# Changing a nanobody against the Vibrio hydrogen peroxide-inducible genes activator

The target was the hydrogen peroxide-inducible genes activator from Vibrio.

Target sequence: MLPVLKQEYPDSNIDIVEEQSHVLVEMVHSGEIDTAVLAMPYPCDGLLTLEFWQEDFYWIALDGEANTKQTEITSQQLQETNLMLLKDGHCLKDHILDACRFSDDTNNQEYRATSLNTLIQMVMSGLGTTLVPEMAIKQLVTHYPVLSAIHLNEPSPHRRIALAFRPNYVDITTLQLLAKISKQSLMEH

Starting nanobody (numbered sequentially, not by an antibody scheme): QVQLVESGGGLVQPGGSLRLSCAASRSISNFQHMGWYRQAPGKERESVASHSRIDFTNYADSVKGRFTISRDNAKNTVYLQMNSLKPEDTAVYYCTTRERGADEYSWGQGTQVTVSS

Here is the predicted structure of the unmutated complex.
């Protein structure tokens, strides 16, 4: 996303901060940052949102695992697959649990699965399977051809991405442009 | 609810080719997921190919390397190119999609493909 912005709008000033969603929401409220990219739904009372992306989850498993011979998998089938999820505090985990209607019971694995890349390495090692967002699929299957990516057959979209901003933010045109560029970058990869 | 109309089915000899078309009543550029399923007599309906909004494609093992899913957003049409057809590909082929916010897939009425010597 950022490299595309710099190529098309080289005189733009963009400072990026990576934080947990609750910290980003507080920073938008305080004016420390102008906008935040959040996965929705998320509690951001008092802010406006501009949705720019919707996507589904895909099941990631080693080729040859059961259910990898089809293009869809249901949440009921996932219960048979040794599904591994990210640690608490990741928006991705919460949205996967919501889409599949699973309960959270992974608190004792906090340090072992704190990133998607670590989770994929665990899948590569045969420890289990996982779900990833659509935006991650092409890179994963290109880098790891032994993996299958199978669409989650649950109501779409599974995840929404939006810009959050204060109601009194005066430069709505810039936010709309940022949303457009971000959407185009996601479509192109 | 979107309407889907399949066409392009027919009778073909083993090793032959067919191209199926699925015309949609609304723009396909914003569909979250599009695909083809098939159902042979006496068998359960099975997925054949899928296409995401970001052009990620997936295929059932039985058709990999022989079938290609594609789309033309300007024509609101999804295609299935079927090459090297085998008798076991004989089935009714259904186009499907899931629109943003939909609880269920929308389905076409199907088109018959028969592969027979």
């Amino acid at each position: 996303m950022l490299p595309v912005l710099k190529q098309e709008y080289p005189d733009s000033n963009i400072d990026i901060v990576e934080e947990q969603s609750h910290v980003l929401v507080e920073m938008v409220h305080s004016g420390e940052i102008d906008t935040a990219v959040l996965a929705m739904p998320y509690p951001c009372d008092g802010l406006l949102t501009l949705e720019f992306w919707q996507e589904d989850f895909y099941w990631i498993a080693l080729d040859g695992e059961a259910n990898t011979k089809q293009t869809e998998i249901t949440s009921q089938q996932l219960q048979e697959t040794n599904l591994m999820l990210l640690k608490d505090g990741h928006c991705l985990k919460d949205h996967i649990l919501d889409a599949c209607r699973f309960s959270d019971d992974t608190n004792n694995q906090e340090y072992r699965a704190t990133s998607l890349n670590t989770l994929i390495q665990m899948v590569m090692s045969g420890l289990g399977t996982t779900l990833v967002p659509e935006m991650a699929i092409k890179q994963l299957v290109t880098h790891y051809p032994v993996l299958s990516a199978i669409h989650l057959n649950e109501p779409s979209p599974h995840r929404r991405i939006a810009l959050a901003f204060r109601p009194n933010y005066v430069d709505i045109t810039t936010l709309q442009l940022l949303a457009k560029i971000s959407k185009q970058s996601l479509m192109e990869h | 609810q979107v309407q889907l109309v399949e066409s392009g089915g027919g009778l073909v000899q083993p090793g032959g080719s067919l191209r199926l078309s699925c015309a949609a009543s609304r723009s396909i550029s914003n569909f979250q997921h599009m695909g083809w399923y098939r159902q042979a007599p006496g068998k359960e309906r099975e997925s054949v190919a899928s296409h995401s909004r970001i052009d990620f494609t997936n295929y059932a093992d039985s058709v990999k390397g022989r079938f290609t899913i594609s789309r033309d957003n300007a024509k609101n049409t999804v295609y299935l190119q079927m090459n090297s057809l085998k008798p076991e590909d004989t089935a009714v082929y259904y186009c499907t999609t899931r629109e943003r916010g939909a609880d269920e897939y929308s389905w076409g009425q199907g088109t018959q493909v028969t592969v027979s010597s």

All structures and binding effects described here, however plausible, were computed and not measured.

## Arg53Thr/Asp55Pro/Asp103Ser

The predicted effect of Arg53Thr/Asp55Pro/Asp103Ser was strongly negative, and the starting design remained the baseline. In CDR2, binder Arg53 had packed against target Trp53 and Met187 and hydrogen-bonded to the backbone of target Gln54, while the two aspartates only grazed the target. The mutant could not be placed reliably. Threonine may have been too short, or proline may have distorted the loop.

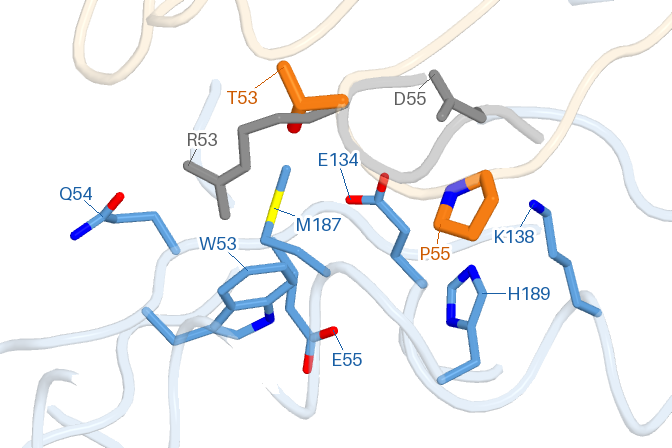
Arg53Thr and Asp55Pro are overlaid on the baseline pose near target Trp53, Lys138 and Met187, with old side chains gray, new ones orange and target residues blue. Each close-up shows one of several predicted models, with close polar atoms joined by dashes; the description keeps to bonds found in a majority of the models.

## Arg53Tyr/Arg100Leu

Arg53Tyr/Arg100Leu had a positive predicted effect and became the baseline. Binder Tyr53 packed against target Trp53 and Glu134, giving up the arginine's hydrogen bond and its contact with target Met187. In CDR3, Arg100 had rested on target Gln54, whereas Leu100 reached target Trp53, Lys183 and Met187. The binder's Arg98 also gained a salt bridge to target Asp56. Covering the tryptophan and methionine with uncharged side chains may have helped, though neither change was tested alone.

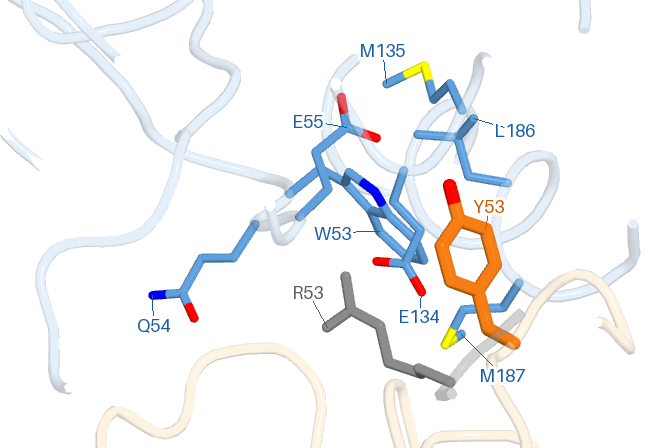
Arg53Tyr is shown with target Trp53, Glu134 and Met187.

## Ser52Met/Leu100Phe/Gly101Asn

For Ser52Met/Leu100Phe/Gly101Asn, the predicted effect was strongly negative, and the baseline stayed. Binder Ser52 had lain at the edge of target Tyr58 and Glu134, Gly101 had brushed target Gln54, and Leu100 had covered target Trp53 and Met187. No dependable pose emerged. All three replacements were larger, so crowding was a possible cause.

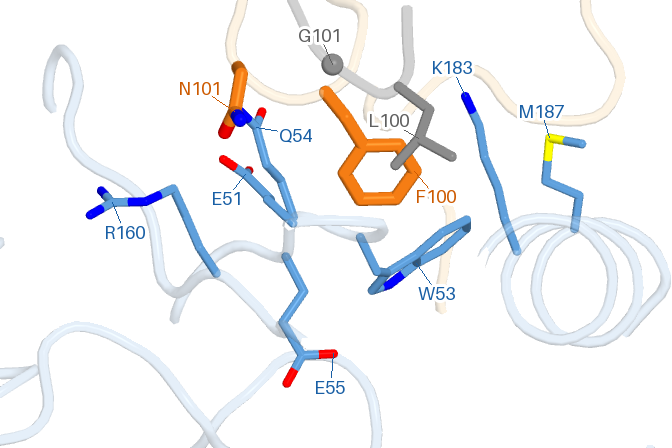
Leu100Phe and Gly101Asn are overlaid on the baseline pose near target Trp53, Gln54 and Met187.

## Ile54Leu/Phe56Tyr/Leu100Arg

The predicted effect of Ile54Leu/Phe56Tyr/Leu100Arg was positive, and all three changes were carried forward. In CDR2, Ile54 had packed against target Ile137 and Lys138. Leu54 instead lay against target Trp53, Glu134 and Met187, and its backbone hydrogen bond moved from target Lys138 to Glu134.

Binder Tyr56 kept the phenylalanine's contacts with target Tyr58, Ile137, Val141 and Ala149, and added a hydrogen bond to the Ala149 backbone. Tyrosine suits a hydrophobic site with a polar backbone group at its edge. The restored Arg100 hydrogen-bonded to the side chain and backbone of target Gln54. CDR2 thus appeared to take over the hydrophobic patch, leaving CDR3 a polar role.

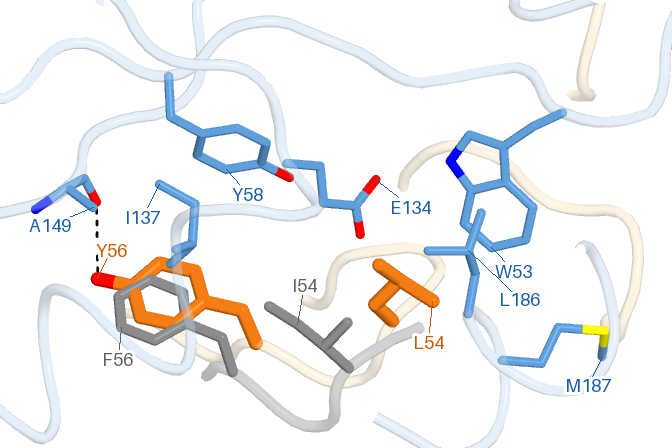
Ile54Leu and Phe56Tyr are shown with target Trp53, Tyr58, Ile137, Ala149 and Met187.

## His33Thr/Tyr59Leu/Arg100Lys

His33Thr/Tyr59Leu/Arg100Lys gave a strongly negative predicted effect and was dropped. In CDR1, His33 had hydrogen-bonded to target Glu72 and packed against target His151, while Tyr59 in CDR2 scarcely met the target. The mutant had no trustworthy pose. Threonine may not have spanned the histidine's two partners, and lysine, although still positive, lacked the branched donor group with which Arg100 had engaged target Gln54.

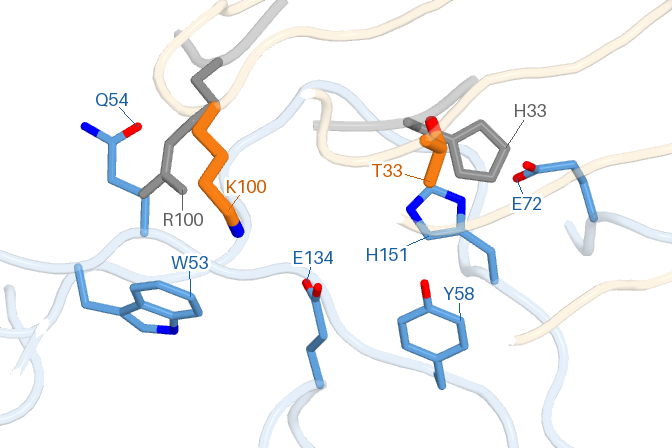
Arg100Lys and His33Thr are shown with target Gln54, Glu72 and His151.

## Gln32Ile/His33Tyr/Tyr53Arg

With Gln32Ile/His33Tyr/Tyr53Arg, the predicted effect was strongly negative, leaving the baseline in place. Binder Ile32 packed against target Asp56 and Pro157 but lost the glutamine's hydrogen bond to target Glu134. Binder Tyr33 still touched target Glu72 and His151, without the histidine's hydrogen bond. Binder Arg53 kept the contact with target Trp53 and added Met187.

CDR1 had therefore lost hydrogen bonds to two acidic residues. That may have been the cost, and a new bond from binder Tyr105 to target Glu72 did not rescue the mutant.

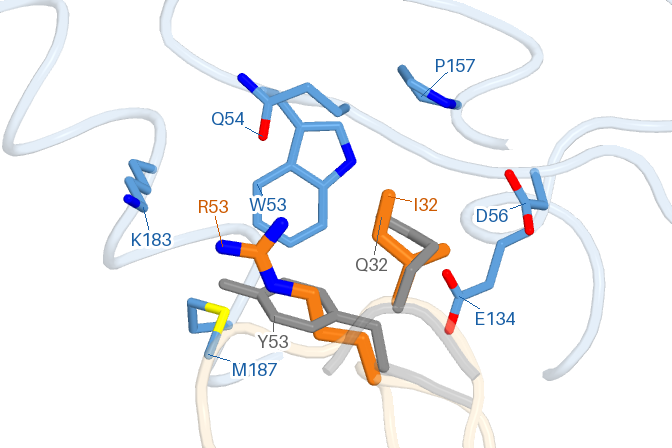
Tyr53Arg and Gln32Ile are shown with target Trp53, Asp56, Glu134 and Pro157.

## Tyr56Val/Asn58Ala

A strongly negative predicted effect followed Tyr56Val/Asn58Ala, and neither change was kept. Both original CDR2 residues had hydrogen-bonded to the backbone of target Ala149, and Asn58 had also packed against target Thr71. Valine and alanine cannot form side-chain hydrogen bonds, and valine offers much less surface than an aromatic ring. These losses plausibly explained why no convincing pose was found.

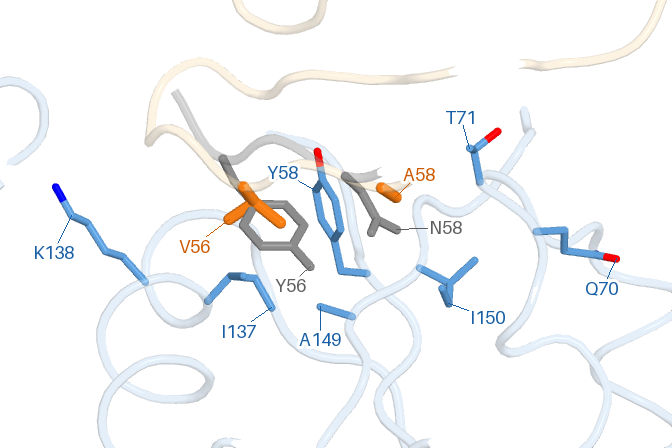
Tyr56Val and Asn58Ala are shown with target Tyr58, Thr71, Ile137 and Ala149.

## Tyr53Asn/Leu54Met

The predicted effect of Tyr53Asn/Leu54Met was negative, so the baseline held. Binder Asn53 retained the backbone hydrogen bond to target Glu134 but lost the ring's packing against target Trp53. Binder Met54 kept target Trp53 and Glu134, exchanging Met187 for Met135, Leu186 and His189.

Elsewhere, binder His33 lost its bond to target Glu72, and binder Arg100 came close to the like charge of target Lys183. The methionine's wider reach apparently did not offset these costs.

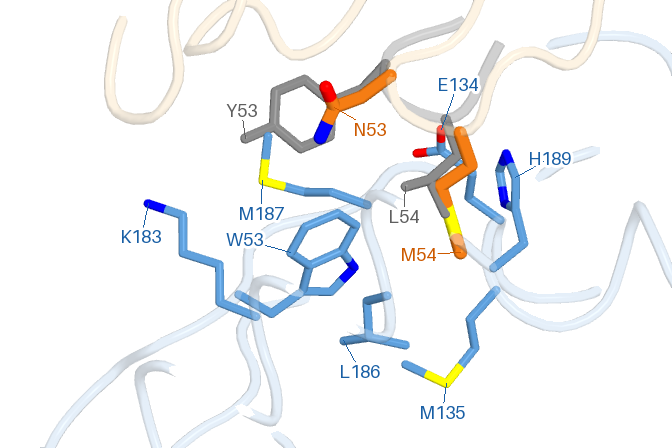
Leu54Met and Tyr53Asn are shown with target Trp53, Glu134, Met135, Leu186 and Met187.

## Tyr56Arg/Tyr105Arg

Tyr56Arg/Tyr105Arg was set aside with a strongly negative predicted effect. Binder Tyr56 had occupied the site around target Ile137 and Val141, and Tyr105 in CDR3 had packed against and hydrogen-bonded to target Asn153. The mutant's placement was unreliable. A charged group would probably be poorly accommodated in the largely nonpolar site, although the CDR3 change could also have contributed.

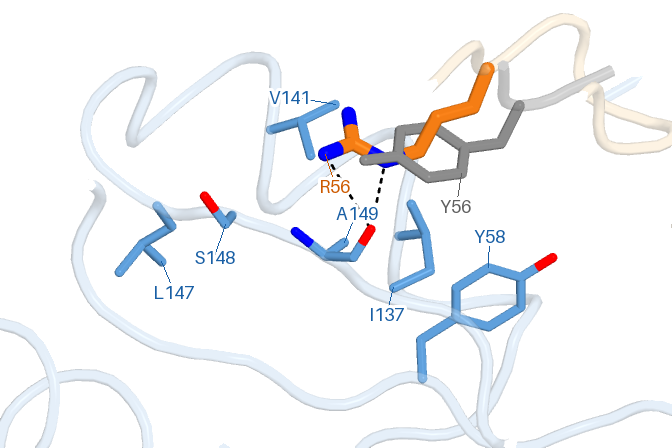
Tyr56Arg is shown with target Tyr58, Ile137, Val141 and Ala149.

## His33Asp/Tyr53Phe

For His33Asp/Tyr53Phe, the predicted effect was strongly negative, and the baseline was retained. No reliable pose was available to explain it. Phenylalanine preserved the ring that binder Tyr53 had laid against target Trp53, whereas aspartate put a negative charge where binder His33 had bonded to target Glu72. Repulsion seemed the likelier problem, but the pair did not isolate it.

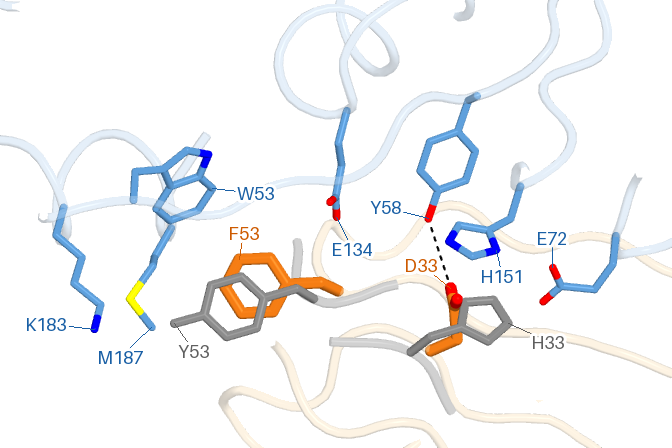
Tyr53Phe and His33Asp are shown with target Trp53, Glu72 and His151.

## Ser52Arg/Arg100Ser/Tyr105Trp

The predicted effect of Ser52Arg/Arg100Ser/Tyr105Trp was strongly negative, and the mutant was discarded. The original binder residues had hydrogen-bonded to target Glu134, Gln54 and Asn153, respectively, and no credible pose survived their replacement. Arginine might seem a good partner for the glutamate, but a site reached by serine may have had no room for it.

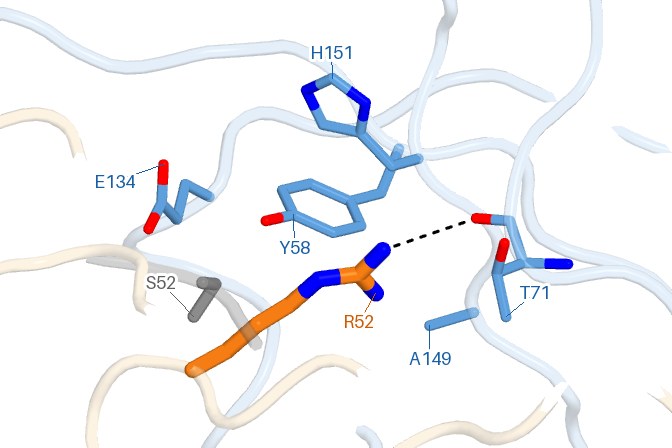
Ser52Arg is shown with target Tyr58, Glu134 and His151.

## Tyr59Thr/Ala102Gly

Tyr59Thr/Ala102Gly had a positive predicted effect and became the baseline. Binder position 59 only skimmed target Thr71, both before and after, and Gly102 in CDR3 made only glancing contact with target Ser156 and Pro157.

The gains appeared elsewhere. In the framework, Tyr37 hydrogen-bonded to target Asn153 and Ser47 packed against target Glu72. Binder Asp103 formed a backbone-to-backbone hydrogen bond with target Ser156. Glycine's flexibility may have let CDR3 settle against this loop, but any benefit from either change seemed indirect.

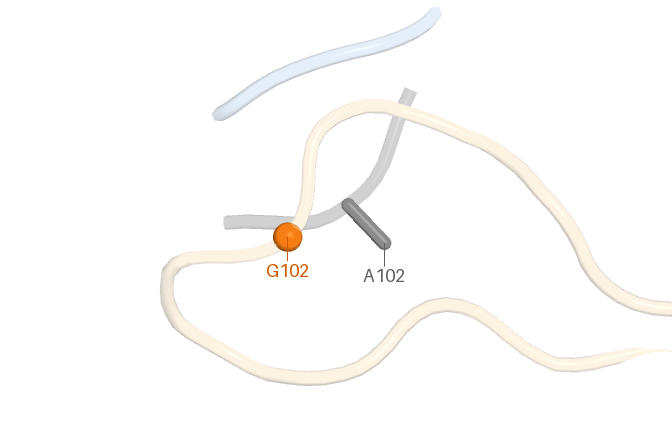
Ala102Gly is shown with no target residue close enough to be drawn.

## Ser52Asp/Tyr56Trp/Gly102Arg

With Ser52Asp/Tyr56Trp/Gly102Arg, the predicted effect was strongly negative, and the baseline stayed. The mutant could not be positioned with confidence. Aspartate introduced a like charge where binder Ser52 had bonded to target Glu134. Tryptophan was bulkier than Tyr56 and lacked its hydroxyl for the target Ala149 backbone, while arginine removed the flexibility of Gly102. Any of these could have been responsible.

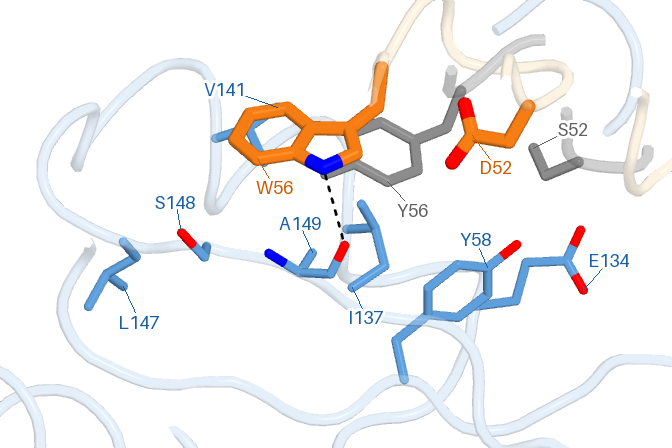
Tyr56Trp and Ser52Asp are shown with target Tyr58, Glu134, Ile137 and Ala149.

## Leu54Val/Tyr56Asp

Leu54Val/Tyr56Asp produced a strongly negative predicted effect and was not kept. Binder Leu54 had covered target Trp53 and Met187, and Tyr56 had covered target Tyr58, Ile137 and Val141. Shortening one side chain and making the other small and charged probably weakened both hydrophobic anchors, consistent with the lack of a reliable pose.

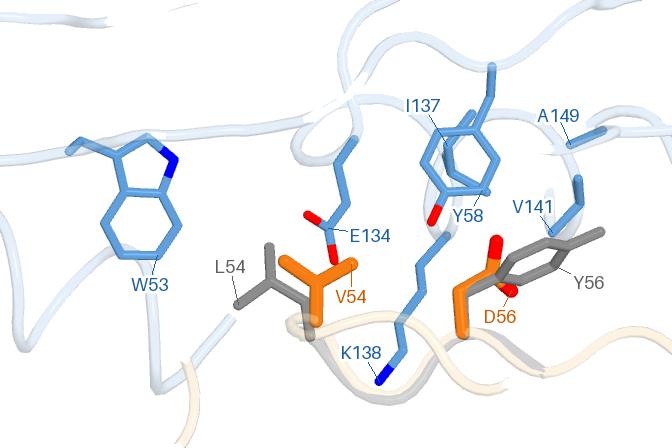
Leu54Val and Tyr56Asp are overlaid on the baseline pose near target Trp53, Tyr58, Ile137 and Val141.

## Leu54Ile/Gly102Glu

The predicted effect of Leu54Ile/Gly102Glu was negative, and the baseline was unchanged. Binder Ile54 packed against target Ile137, Lys138 and His189, abandoning Trp53 and Met187 and losing the leucine's backbone hydrogen bonds to target Glu134 and Lys138. Binder Glu102 remained peripheral, while His33 and Tyr37 lost their bonds to the target. Isoleucine branches closer to the backbone than leucine, which may have altered how CDR2 sat.

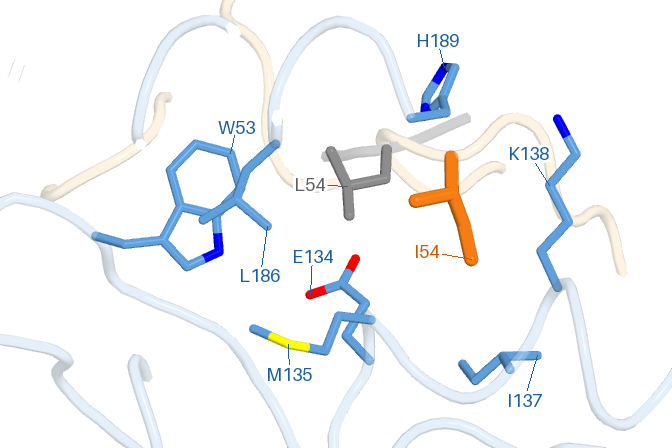
Leu54Ile is shown with target Trp53, Glu134, Ile137, Lys138 and His189.

## Leu54Ile/Arg100Ser

For Leu54Ile/Arg100Ser, the predicted effect was negative, so the baseline stood. Binder Ile54 again shifted to target Ile137 and Lys138 and lost the backbone hydrogen bonds. Ser100 gave up the arginine's hold on target Gln54, and binder Gln32 and His33 lost their bonds to target Glu134 and Glu72. The same shift with two different partner changes suggested that leucine fitted better, although isoleucine was never introduced alone.

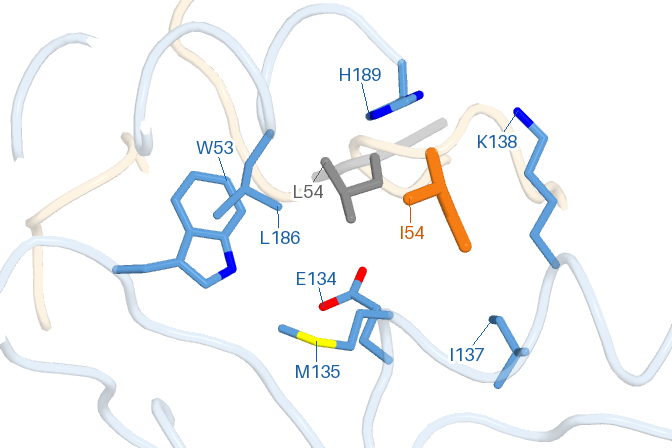
Leu54Ile is shown with target Trp53, Glu134, Ile137 and Lys138.

## Tyr56Phe/Thr59Tyr

Tyr56Phe/Thr59Tyr had a strongly negative predicted effect and was rejected. Binder Phe56 kept the ring's packing partners but could not hydrogen-bond to the target Ala149 backbone. Binder Tyr59 remained marginal, yet the framework lost its Tyr37 bond to target Asn153 and its Ser47 packing against target Glu72. The result was consistent with a useful hydroxyl at binder position 56, an indirect effect of position 59, or both.

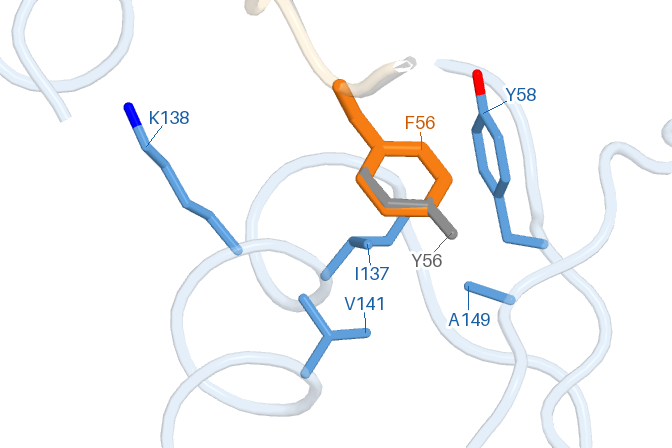
Tyr56Phe is shown with target Tyr58, Ile137, Val141 and Ala149.

## Asp55Tyr/Thr59Ser

The predicted effect of Asp55Tyr/Thr59Ser was essentially neutral, and the baseline was kept. Like their predecessors, binder Tyr55 and Ser59 only grazed target Lys138 and Thr71, respectively. Binder Tyr56 lost its contact with target Val141. The two changed positions appeared to contribute little directly.

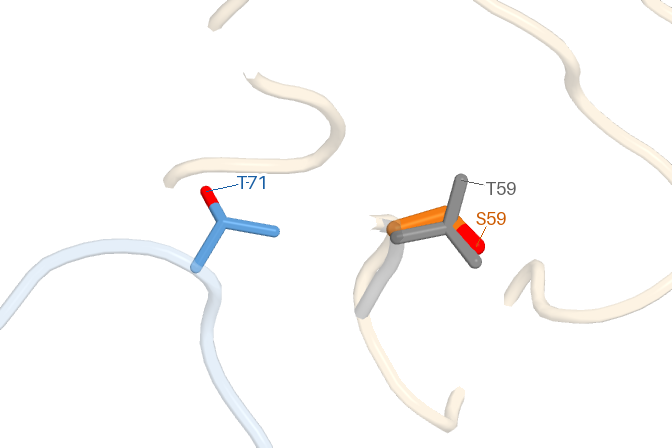
Thr59Ser is shown beside target Thr71.

## The best design and what the target favored

The best design was the Tyr59Thr/Ala102Gly mutant, which differed from the start by Arg53Tyr/Ile54Leu/Phe56Tyr/Tyr59Thr/Ala102Gly. Its predicted effect relative to the start was strongly positive, and its interface was modelled with moderate confidence.

Final sequence: QVQLVESGGGLVQPGGSLRLSCAASRSISNFQHMGWYRQAPGKERESVASHSYLDYTNTADSVKGRFTISRDNAKNTVYLQMNSLKPEDTAVYYCTTRERGGDEYSWGQGTQVTVSS

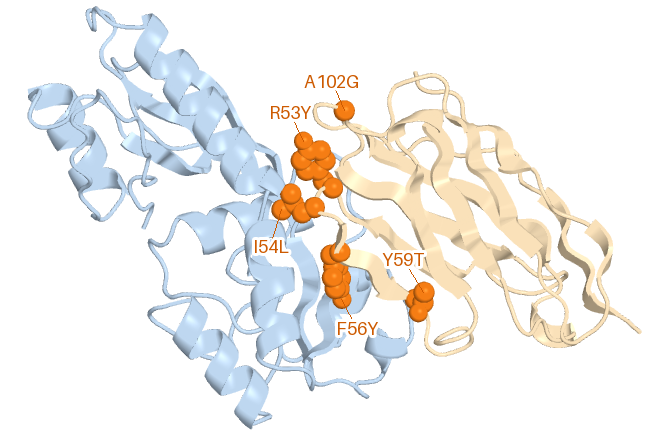
The final complex is shown with the target pale blue, the binder pale orange and the side chains that differ from the start as orange spheres.

Because changes always came in groups, the preferences at single positions remained inferences. The predictions favored two hydrophobic anchors in CDR2. Binder Tyr53 and Leu54 supplied a ring and an aliphatic side chain for target Trp53 and Met187, with backbone hydrogen bonds to the helix bearing Glu134. Binder Tyr56 supplied a ring for target Tyr58, Ile137 and Val141, and a hydroxyl for the Ala149 backbone.

Around these anchors, the predictions favored polar binder residues: Gln32 and a small Ser52 for target Glu134, His33 for target Glu72, Asn58 for target Ala149, Arg98 for target Asp56, and Arg100 for target Gln54. Framework Tyr37 and Ser47 extended the interface, and small residues at binder positions 59 and 102 appeared to help indirectly.

The predictions disfavored mutants with acidic residues facing the target's glutamates, bulk at binder position 52, branching near the backbone at position 54, or replacements for tyrosine at position 56 in the later baselines.